Q: The target is the autophagy-related protein from Pentapetalae, and the binder is a 63-residue miniprotein.
Target sequence: MGKATAKRFKEEFTLEQRVQESRDMIAKHPDRVPVVAERYKKSDLPDLDKKKFLVPRDMPVGQFIRTLSGRLGVDPGKAMFVFVGNTLPQISSTIESVYNSYKEEDGFLYMCYGTENTFGSL
Starting binder sequence: MKKKKKYYPGGIIIIDQKTGKELFEEPTEYYTEEEFERLFPEMAKRYRRFRRRYLRRRRRRRR

Computed backbone of the complex, before any changes:
Amino acid sequence: MGKATAKRFKEEFTLEQRVQESRDMIAKHPDRVPVVAERYKKSDLPDLDKKKFLVPRDMPVGQFIRTLSGRLGVDPGKAMFVFVGNTLPQISSTIESVYNSYKEEDGFLYMCYGTENTFGSL
Amino acid sequence: MKKKKKYYPGGIIIIDQKTGKELFEEPTEYYTEEEFERLFPEMAKRYRRFRRRYLRRRRRRRR
């Protein structure tokens, strides 16, 4: 897949818009945290057509990865990974713990998804 | 007068970026940490192995 990358969430919206939106999302659904999931630039996976999620606080990262895999149509035998900043969260971490550690100033947790090929090796 | 249940315990909500419409992943049976490990051990193992390799590579340049 060599198609052009969709615009990043941060490129589409100003900081002020993003701050307001994350606040509204949390206020409406306090048992969840706001997450933006986007394709890693070098991955050949497709872009998500909907990339904003409200994820239950106690959901493990692994469960969220399964949700993303399902929405992307990734084969079950293909391993998918998510990055937060320049690290990978533990698969057993709750989304809330990752959110509290890595949320950005706009109140969103940003995740980049990819496969093993993300690092250019098989 | 039907409102969506405010209290929907299992689901991820997906937000349409243009309309703001909320899509619920219903009925979502999501798993606790222990249940996830028990039900999907191969996924968990593969992810941990990859993560360990990645973090080892990263640490060599950061420390």
Both the structures and the outcomes discussed here come from computational scoring of the interface; none of it has been measured in an experiment. Round 1 changes three binder residues at once: G11W in a loop, E33D on the first helix and R51Q on the second. How does the set fare?

A: It is predicted to be severely damaging, so the starting design remains the working design. Before the edits, G11 makes a backbone hydrogen bond to the target's R32, E33 rests against S92, and the side chain of R51 hydrogen-bonds to the backbone of L88 while lying against L88 and Q90. With all three changed, the model no longer settles on a trustworthy placement, so the new contacts can't be read. One plausible factor is that glutamine lacks arginine's charge and length, but the blame can't be divided among the three.

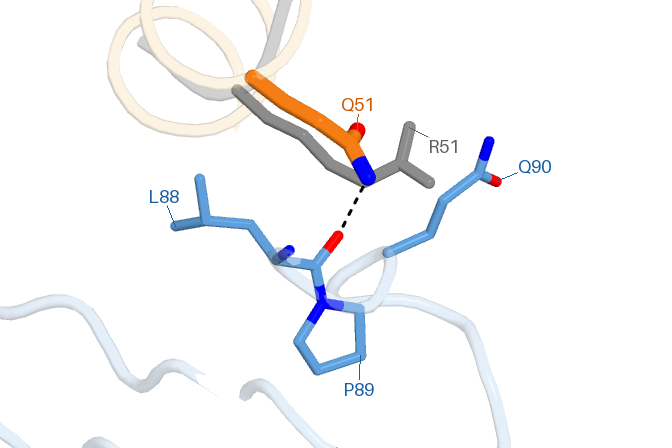
Close-up of R51Q, with the old side chain in gray, the new one in orange and the target's L88, P89 and Q90 in blue. The close-ups each come from a single predicted structure, whose polar contacts are dashed; the text counts only contacts that most of the models share.

Q: Round 2 makes a single edit, E26I, on the binder's second strand. What does it do?

A: It is computed to be favorable, and I26 is carried forward. E26 has no steady partner on the target, whereas I26 packs against T67 and R71. The neighboring E25 loses its salt bridge with R71, yet Y8 gains contact with M59, I15 with L54, and the side chain of Q17 now hydrogen-bonds to the backbone of D49. The likely reason is that a greasy side chain gains more by being covered here than an unpartnered charge did.

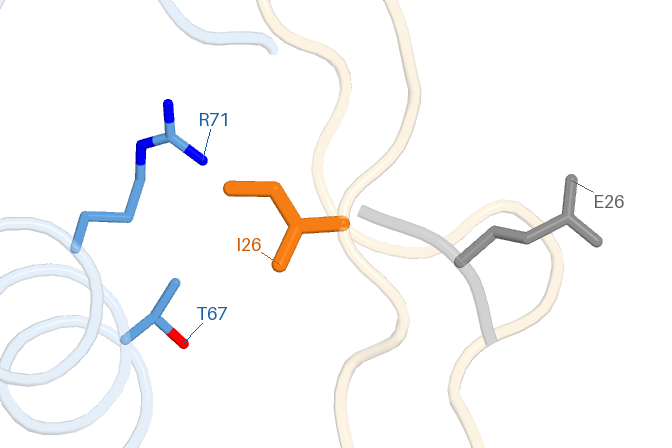
Close-up of E26I, with the old binder laid onto the new pose and the target's T67 and R71 drawn.

Q: Round 3 combines Y8H and Q17L, both in loops, with Y47S on the second helix. What is the result?

A: The combination comes out behind in the prediction and is dropped. Y8 packs on P56, D58 and M59 and hydrogen-bonds to the backbone of D58; H8 keeps only P56 and a hydrogen bond to D58. L17 gives up the bond to D49's backbone, though it picks up packing on F13 and a backbone hydrogen bond to K52. Y47 covers I65, F81, L88 and I91 and hydrogen-bonds to the backbones of V82 and P89, while S47 touches only I91. Serine is probably too small to fill that apolar patch, but the three effects aren't separated.

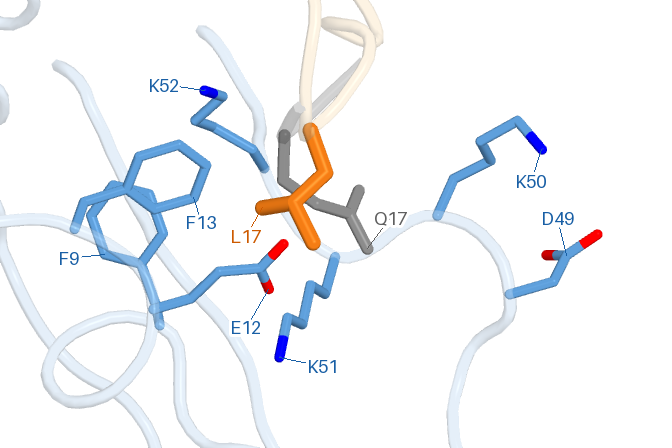
Close-up of Q17L, with the target's F9, E12, F13, D49, K50, K51 and K52 drawn.

Q: Round 4 tries I15L on the first strand, T28V in a loop and L55Y on the second helix. Does the working design change?

A: No, the set is predicted to be tolerated, with no real gain or loss, and it isn't kept. L15 retains the backbone pairing with K52 and the packing on K52 and L54, and adds M25 and F53. V28 touches the same M59 and Q63 as T28 did. L55 hardly meets the target, at T87, while Y55 hydrogen-bonds to the backbone of L88, as a phenol hydroxyl can and leucine cannot. Against that, Y47 loses its packing on L88.

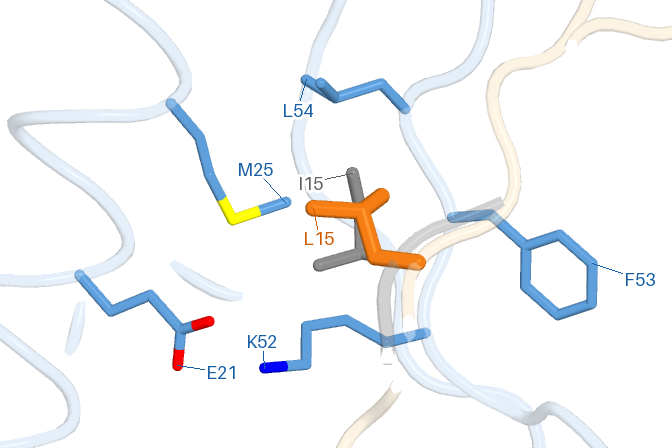
Close-up of I15L as part of the triple edit, with the target's E21, M25, K52, F53 and L54 drawn.

Q: Round 5 makes I15L alone. What does it show?

A: By itself the edit is again computed to be neutral, and I15 stays. The leucine makes the same extra contacts with M25 and F53 and keeps the strand pairing with K52, but Y47, far along the chain, loses its hydrogen bond to the backbone of V82. Isoleucine and leucine are equally greasy and similar in size, which may be why the swap matters so little.

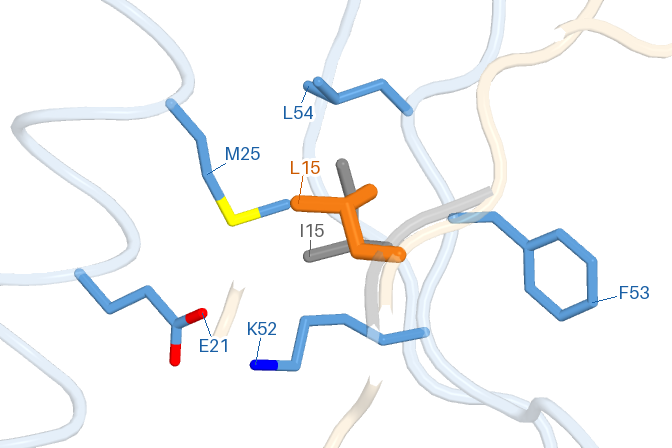
Close-up of I15L as a single edit, with the target's E21, M25, K52, F53 and L54 drawn.

Q: Round 6 brings Q17D in the loop after the first strand, F40Y in the loop between the helices and M43Y on the second helix. How do they do together?

A: They are predicted to be tolerated, level with the working design, and none is carried forward. D17 exchanges the bond to D49's backbone for one to K51's backbone, adds a backbone hydrogen bond to K52, and sits against K50 and K51. Y40 still packs on R66. M43 covers G62, I65, R66 and I91; Y43 keeps only I91, but adds A79 and a hydrogen bond to the backbone of M80. An acid plausibly suits the lysines around position 17, though any benefit is hidden within the set.

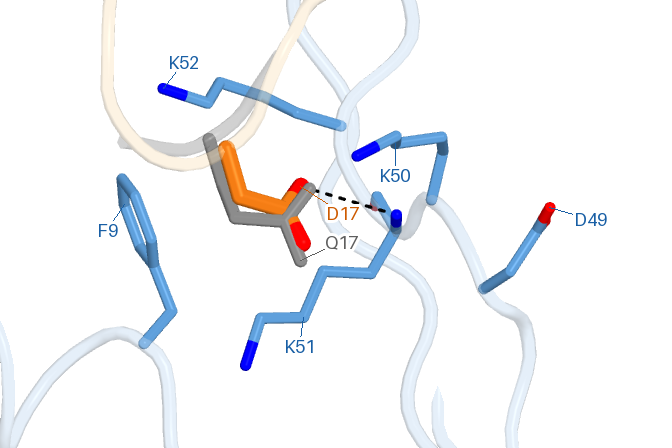
Close-up of Q17D, with the target's F9, D49, K50, K51 and K52 drawn.

Q: Round 7 sets Y8F in a loop, I12A on the first strand and Y54H on the second helix. What happens?

A: The trio is computed to be strongly unfavorable, and the working design stands. Y8 packs on P56, D58 and M59 and hydrogen-bonds to D58's backbone, I12 packs on F53, M59, F64 and T67, and Y54 lies on F83 and L88. After the edits the model has no dependable pose to inspect. Alanine leaves much less apolar surface than isoleucine, which may contribute, but the round can't single out a culprit.

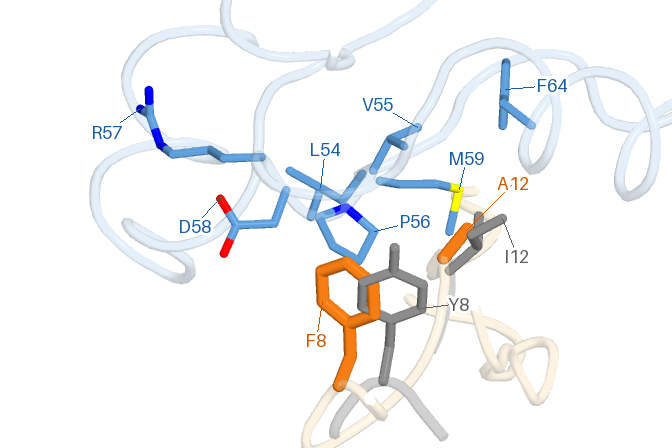
Close-up of Y8F and I12A, with the target's L54, V55, P56, R57, D58, M59 and F64 drawn.

Q: Round 8 joins I12V on the first strand with Q17D and G20N in the loop that follows it. Where does that lead?

A: It comes out ahead in the prediction, and all three edits join the working design. V12 keeps F53, M59 and T67 but gives up F64. D17 hydrogen-bonds to the backbone of K51 and, through its own backbone, to K52. G20 barely meets E21, while N20 hydrogen-bonds to E21's backbone and to K52, and packs on E21 and M25. Y8 loses its bond to D58's backbone. Asparagine's polar side chain offers hydrogen bonding that glycine lacks, a likely help, though the gain belongs to the set.

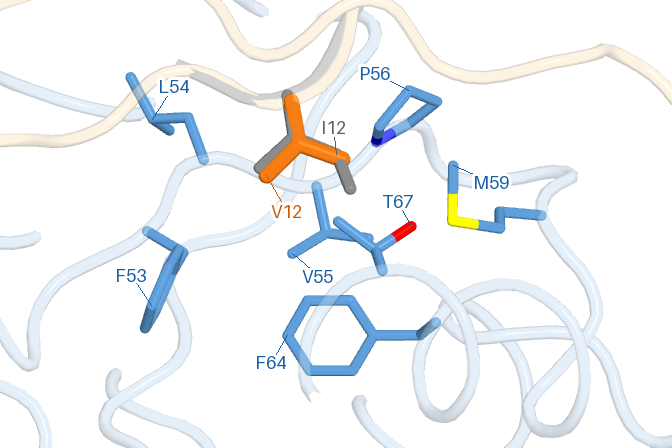
Close-up of I12V, with the target's F53, L54, V55, P56, M59, F64 and T67 drawn.

Q: Round 9 pairs E33N on the first helix with F50G on the second. Is either missed?

A: Together they are predicted to be tolerated, with no clear change, and they are not adopted. N33 still packs on S92 and adds a hydrogen bond to its backbone. F50 packs on F81, L88, E116 and F119, whereas G50 only grazes F81 and F119. That is a striking loss of aromatic surface for so little effect. Nearby Y54 gains a hydrogen bond to N86's backbone and packing on F119 and L122, which may compensate.

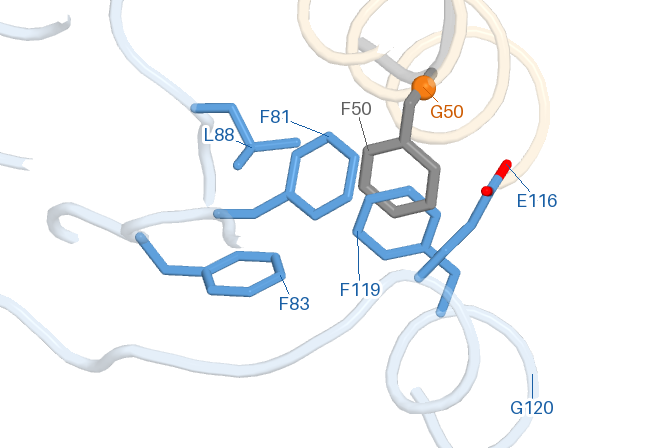
Close-up of F50G, with the target's F81, F83, L88, E116, F119 and G120 drawn.

Q: Round 10 puts D17W in the loop, with Y54T and R57N on the second helix. What is the verdict?

A: The set is predicted to be severely damaging, and it is discarded. W17 packs on F9, E12, K51 and K52 but loses both of D17's hydrogen bonds, to K51 and K52. T54 still reaches F83 and L88. R57 hydrogen-bonds to G120's backbone, and N57 barely touches that area. Nearby, D16 loses its salt bridge with K50 and N20 its bond to E21's backbone. Swapping an acid for a neutral, bulky ring beside lysines is a reasonable suspect, not a proven one.

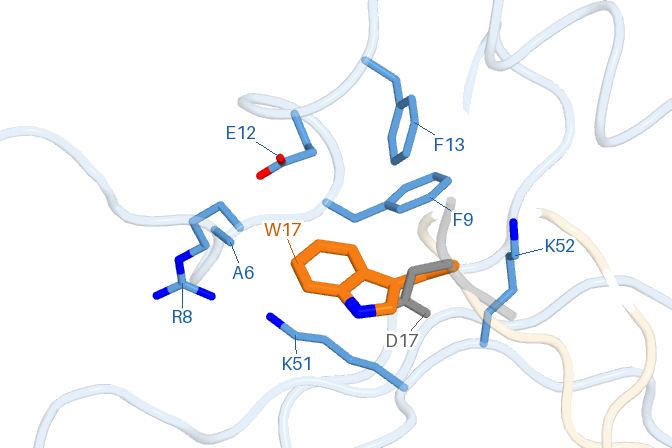
Close-up of D17W, with the target's A6, R8, F9, E12, F13, K51 and K52 drawn.

Q: Round 11 applies P9G in a loop, F24P on the second strand and R48A on the second helix. What follows?

A: The combination is computed to be strongly unfavorable, so nothing is kept. P9's backbone hydrogen bond to R32 disappears, as does F24's packing on R71; R48 had only faint contact with I91 and S92, and A48 has none. D17 also loses its bonds to K51 and K52. Proline has no backbone N–H to offer a strand, so F24P may disturb the fold, but the edits were not tested apart.

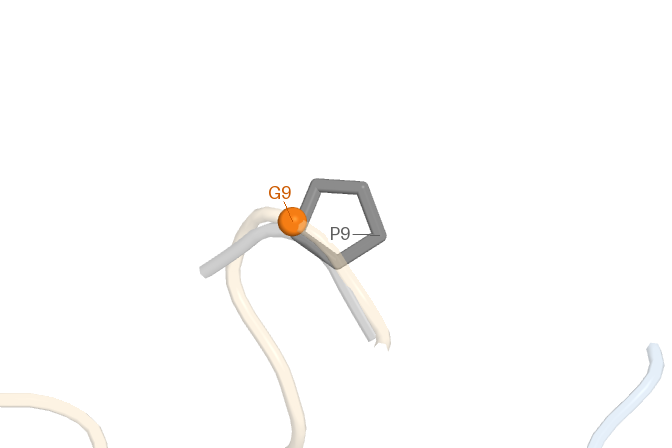
Close-up of P9G, where no target residue is close enough to be drawn.

Q: Round 12 takes F24D on the second strand, then Y47L and R61A on the second helix. How does this set score?

A: It falls far behind in the prediction, and the working design is unchanged. D24 loses F24's contact with R71. L47 keeps F81 and I91 but gives up I65, L88 and the hydrogen bond to P89's backbone. R61 barely meets L122, and A61 doesn't meet it at all. Leucine is greasy but cannot replace tyrosine's hydroxyl, which may be part of the cost; F24D could equally be responsible.

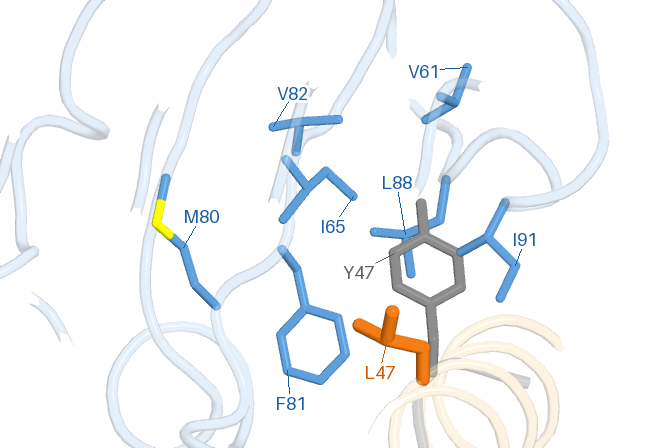
Close-up of Y47L, with the target's V61, I65, M80, F81, V82, L88 and I91 drawn.

Q: Round 13 makes T28V, in a loop, by itself. What does it do?

A: It is predicted to be damaging, though not drastically, and T28 stays. Its own contacts don't explain why: threonine and valine both pack on M59 and Q63. Elsewhere, F36 loses Q63 and R53 loses its salt bridge with E116, while E25 gains one with R32. The same edit sat within a neutral set in round 4, on an earlier working design, so its cost may depend on context.

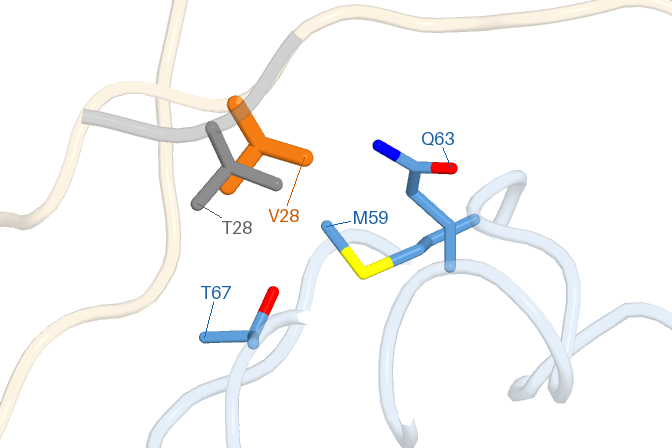
Close-up of T28V, with the target's M59, Q63 and T67 drawn.

Q: Round 14 combines Y30K in a loop with L55Y on the second helix. Does the pair help?

A: Yes, the pair is computed to be favorable, and both edits are carried forward. Y30 barely touches D58, while K30 forms a salt bridge with it, a natural match of opposite charges. Y55 again hydrogen-bonds to the backbone of L88, where L55 only brushed T87. Y54 gains a bond to N86's backbone, while F36 loses Q63 and R58 loses N86. The round doesn't say how the benefit divides.

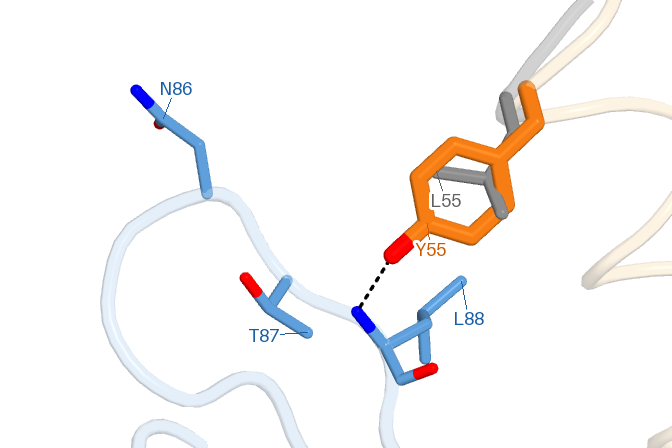
Close-up of L55Y, with the target's N86, T87 and L88 drawn.

Q: Round 15 changes that new lysine alone: K30M. What is the effect?

A: It is predicted to be severely damaging, and K30 stays. M30 packs on P56, D58 and M59, so it touches more residues than the lysine did, but the salt bridge with D58 is gone. Y8 also loses M59, and Y47 loses L88. Since this is a single edit, the inference is firmer than most: at this position, charge pairing appears to matter more than added greasy contact.

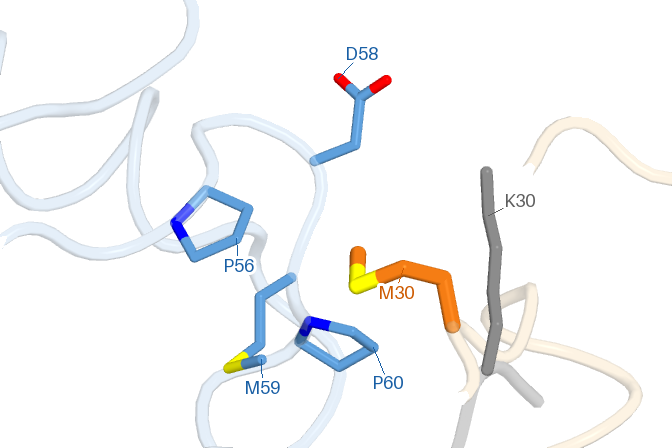
Close-up of K30M, with the target's P56, D58, M59 and P60 drawn.

Q: Round 16 returns to I15L, now with R38E on the first helix. Does the new background alter the answer?

A: It doesn't: the pair is predicted to be tolerated, on a par with the working design, and is not adopted. L15 adds F53 to the contacts I15 already has with M25, K52 and L54, and keeps the pairing with K52. Position 38 has no steady target contact as arginine or as glutamate, which fits the flat result.

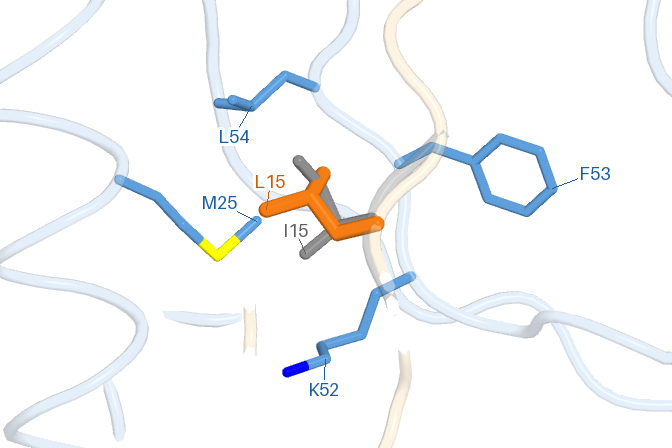
Close-up of I15L, with the target's M25, K52, F53 and L54 drawn.

Q: Which design stands as the overall best, and how does it compare with the start?

A: It is the working design from round 14, carrying I12V, Q17D, G20N, E26I, Y30K and L55Y. It is predicted to be far better than the starting design.
Final binder sequence: MKKKKKYYPGGVIIIDDKTNKELFEIPTEKYTEEEFERLFPEMAKRYRRFRRRYYRRRRRRRR

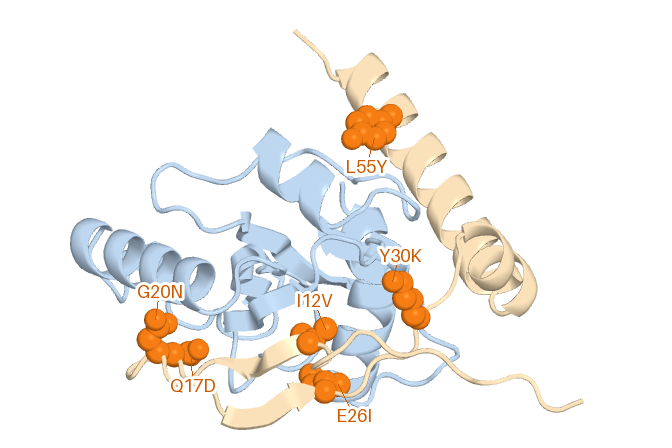
The whole final complex, with the target in pale blue, the binder in pale orange and the side chains that differ from the start shown as orange spheres.

Q: What, then, does this target want from a binder?

A: The predictions favor a greasy first strand, binder positions 12 to 15, paired with the target's K52 and L54. Position 15 accepts isoleucine or leucine equally; position 12 works as valine, while alanine appears only in a failed set. In the next loop, they favor small polar or acidic side chains: D17 and N20 meet K51, K52 and E21, though their benefit was never isolated, and leucine and tryptophan at 17 occur only in losing sets.

The clearest single-edit lessons are I26, whose apolar side chain covers T67 and R71, and K30, whose positive charge answers D58. Replacing K30 with a neutral side chain is best avoided, and T28 is better left alone.

On the second helix, the predictions lean toward tyrosines that combine ring packing with hydrogen bonds: Y47 near F81 and P89, Y54 near F83 and N86, and Y55 at L88. Substitutes at 47 and 54 appear only in losing sets, so that advice is suggestive. Bulk isn't needed everywhere, since F50G was tolerated alongside E33N. A larger contact surface alone is a poor guide: M30 touched more and still fell far behind.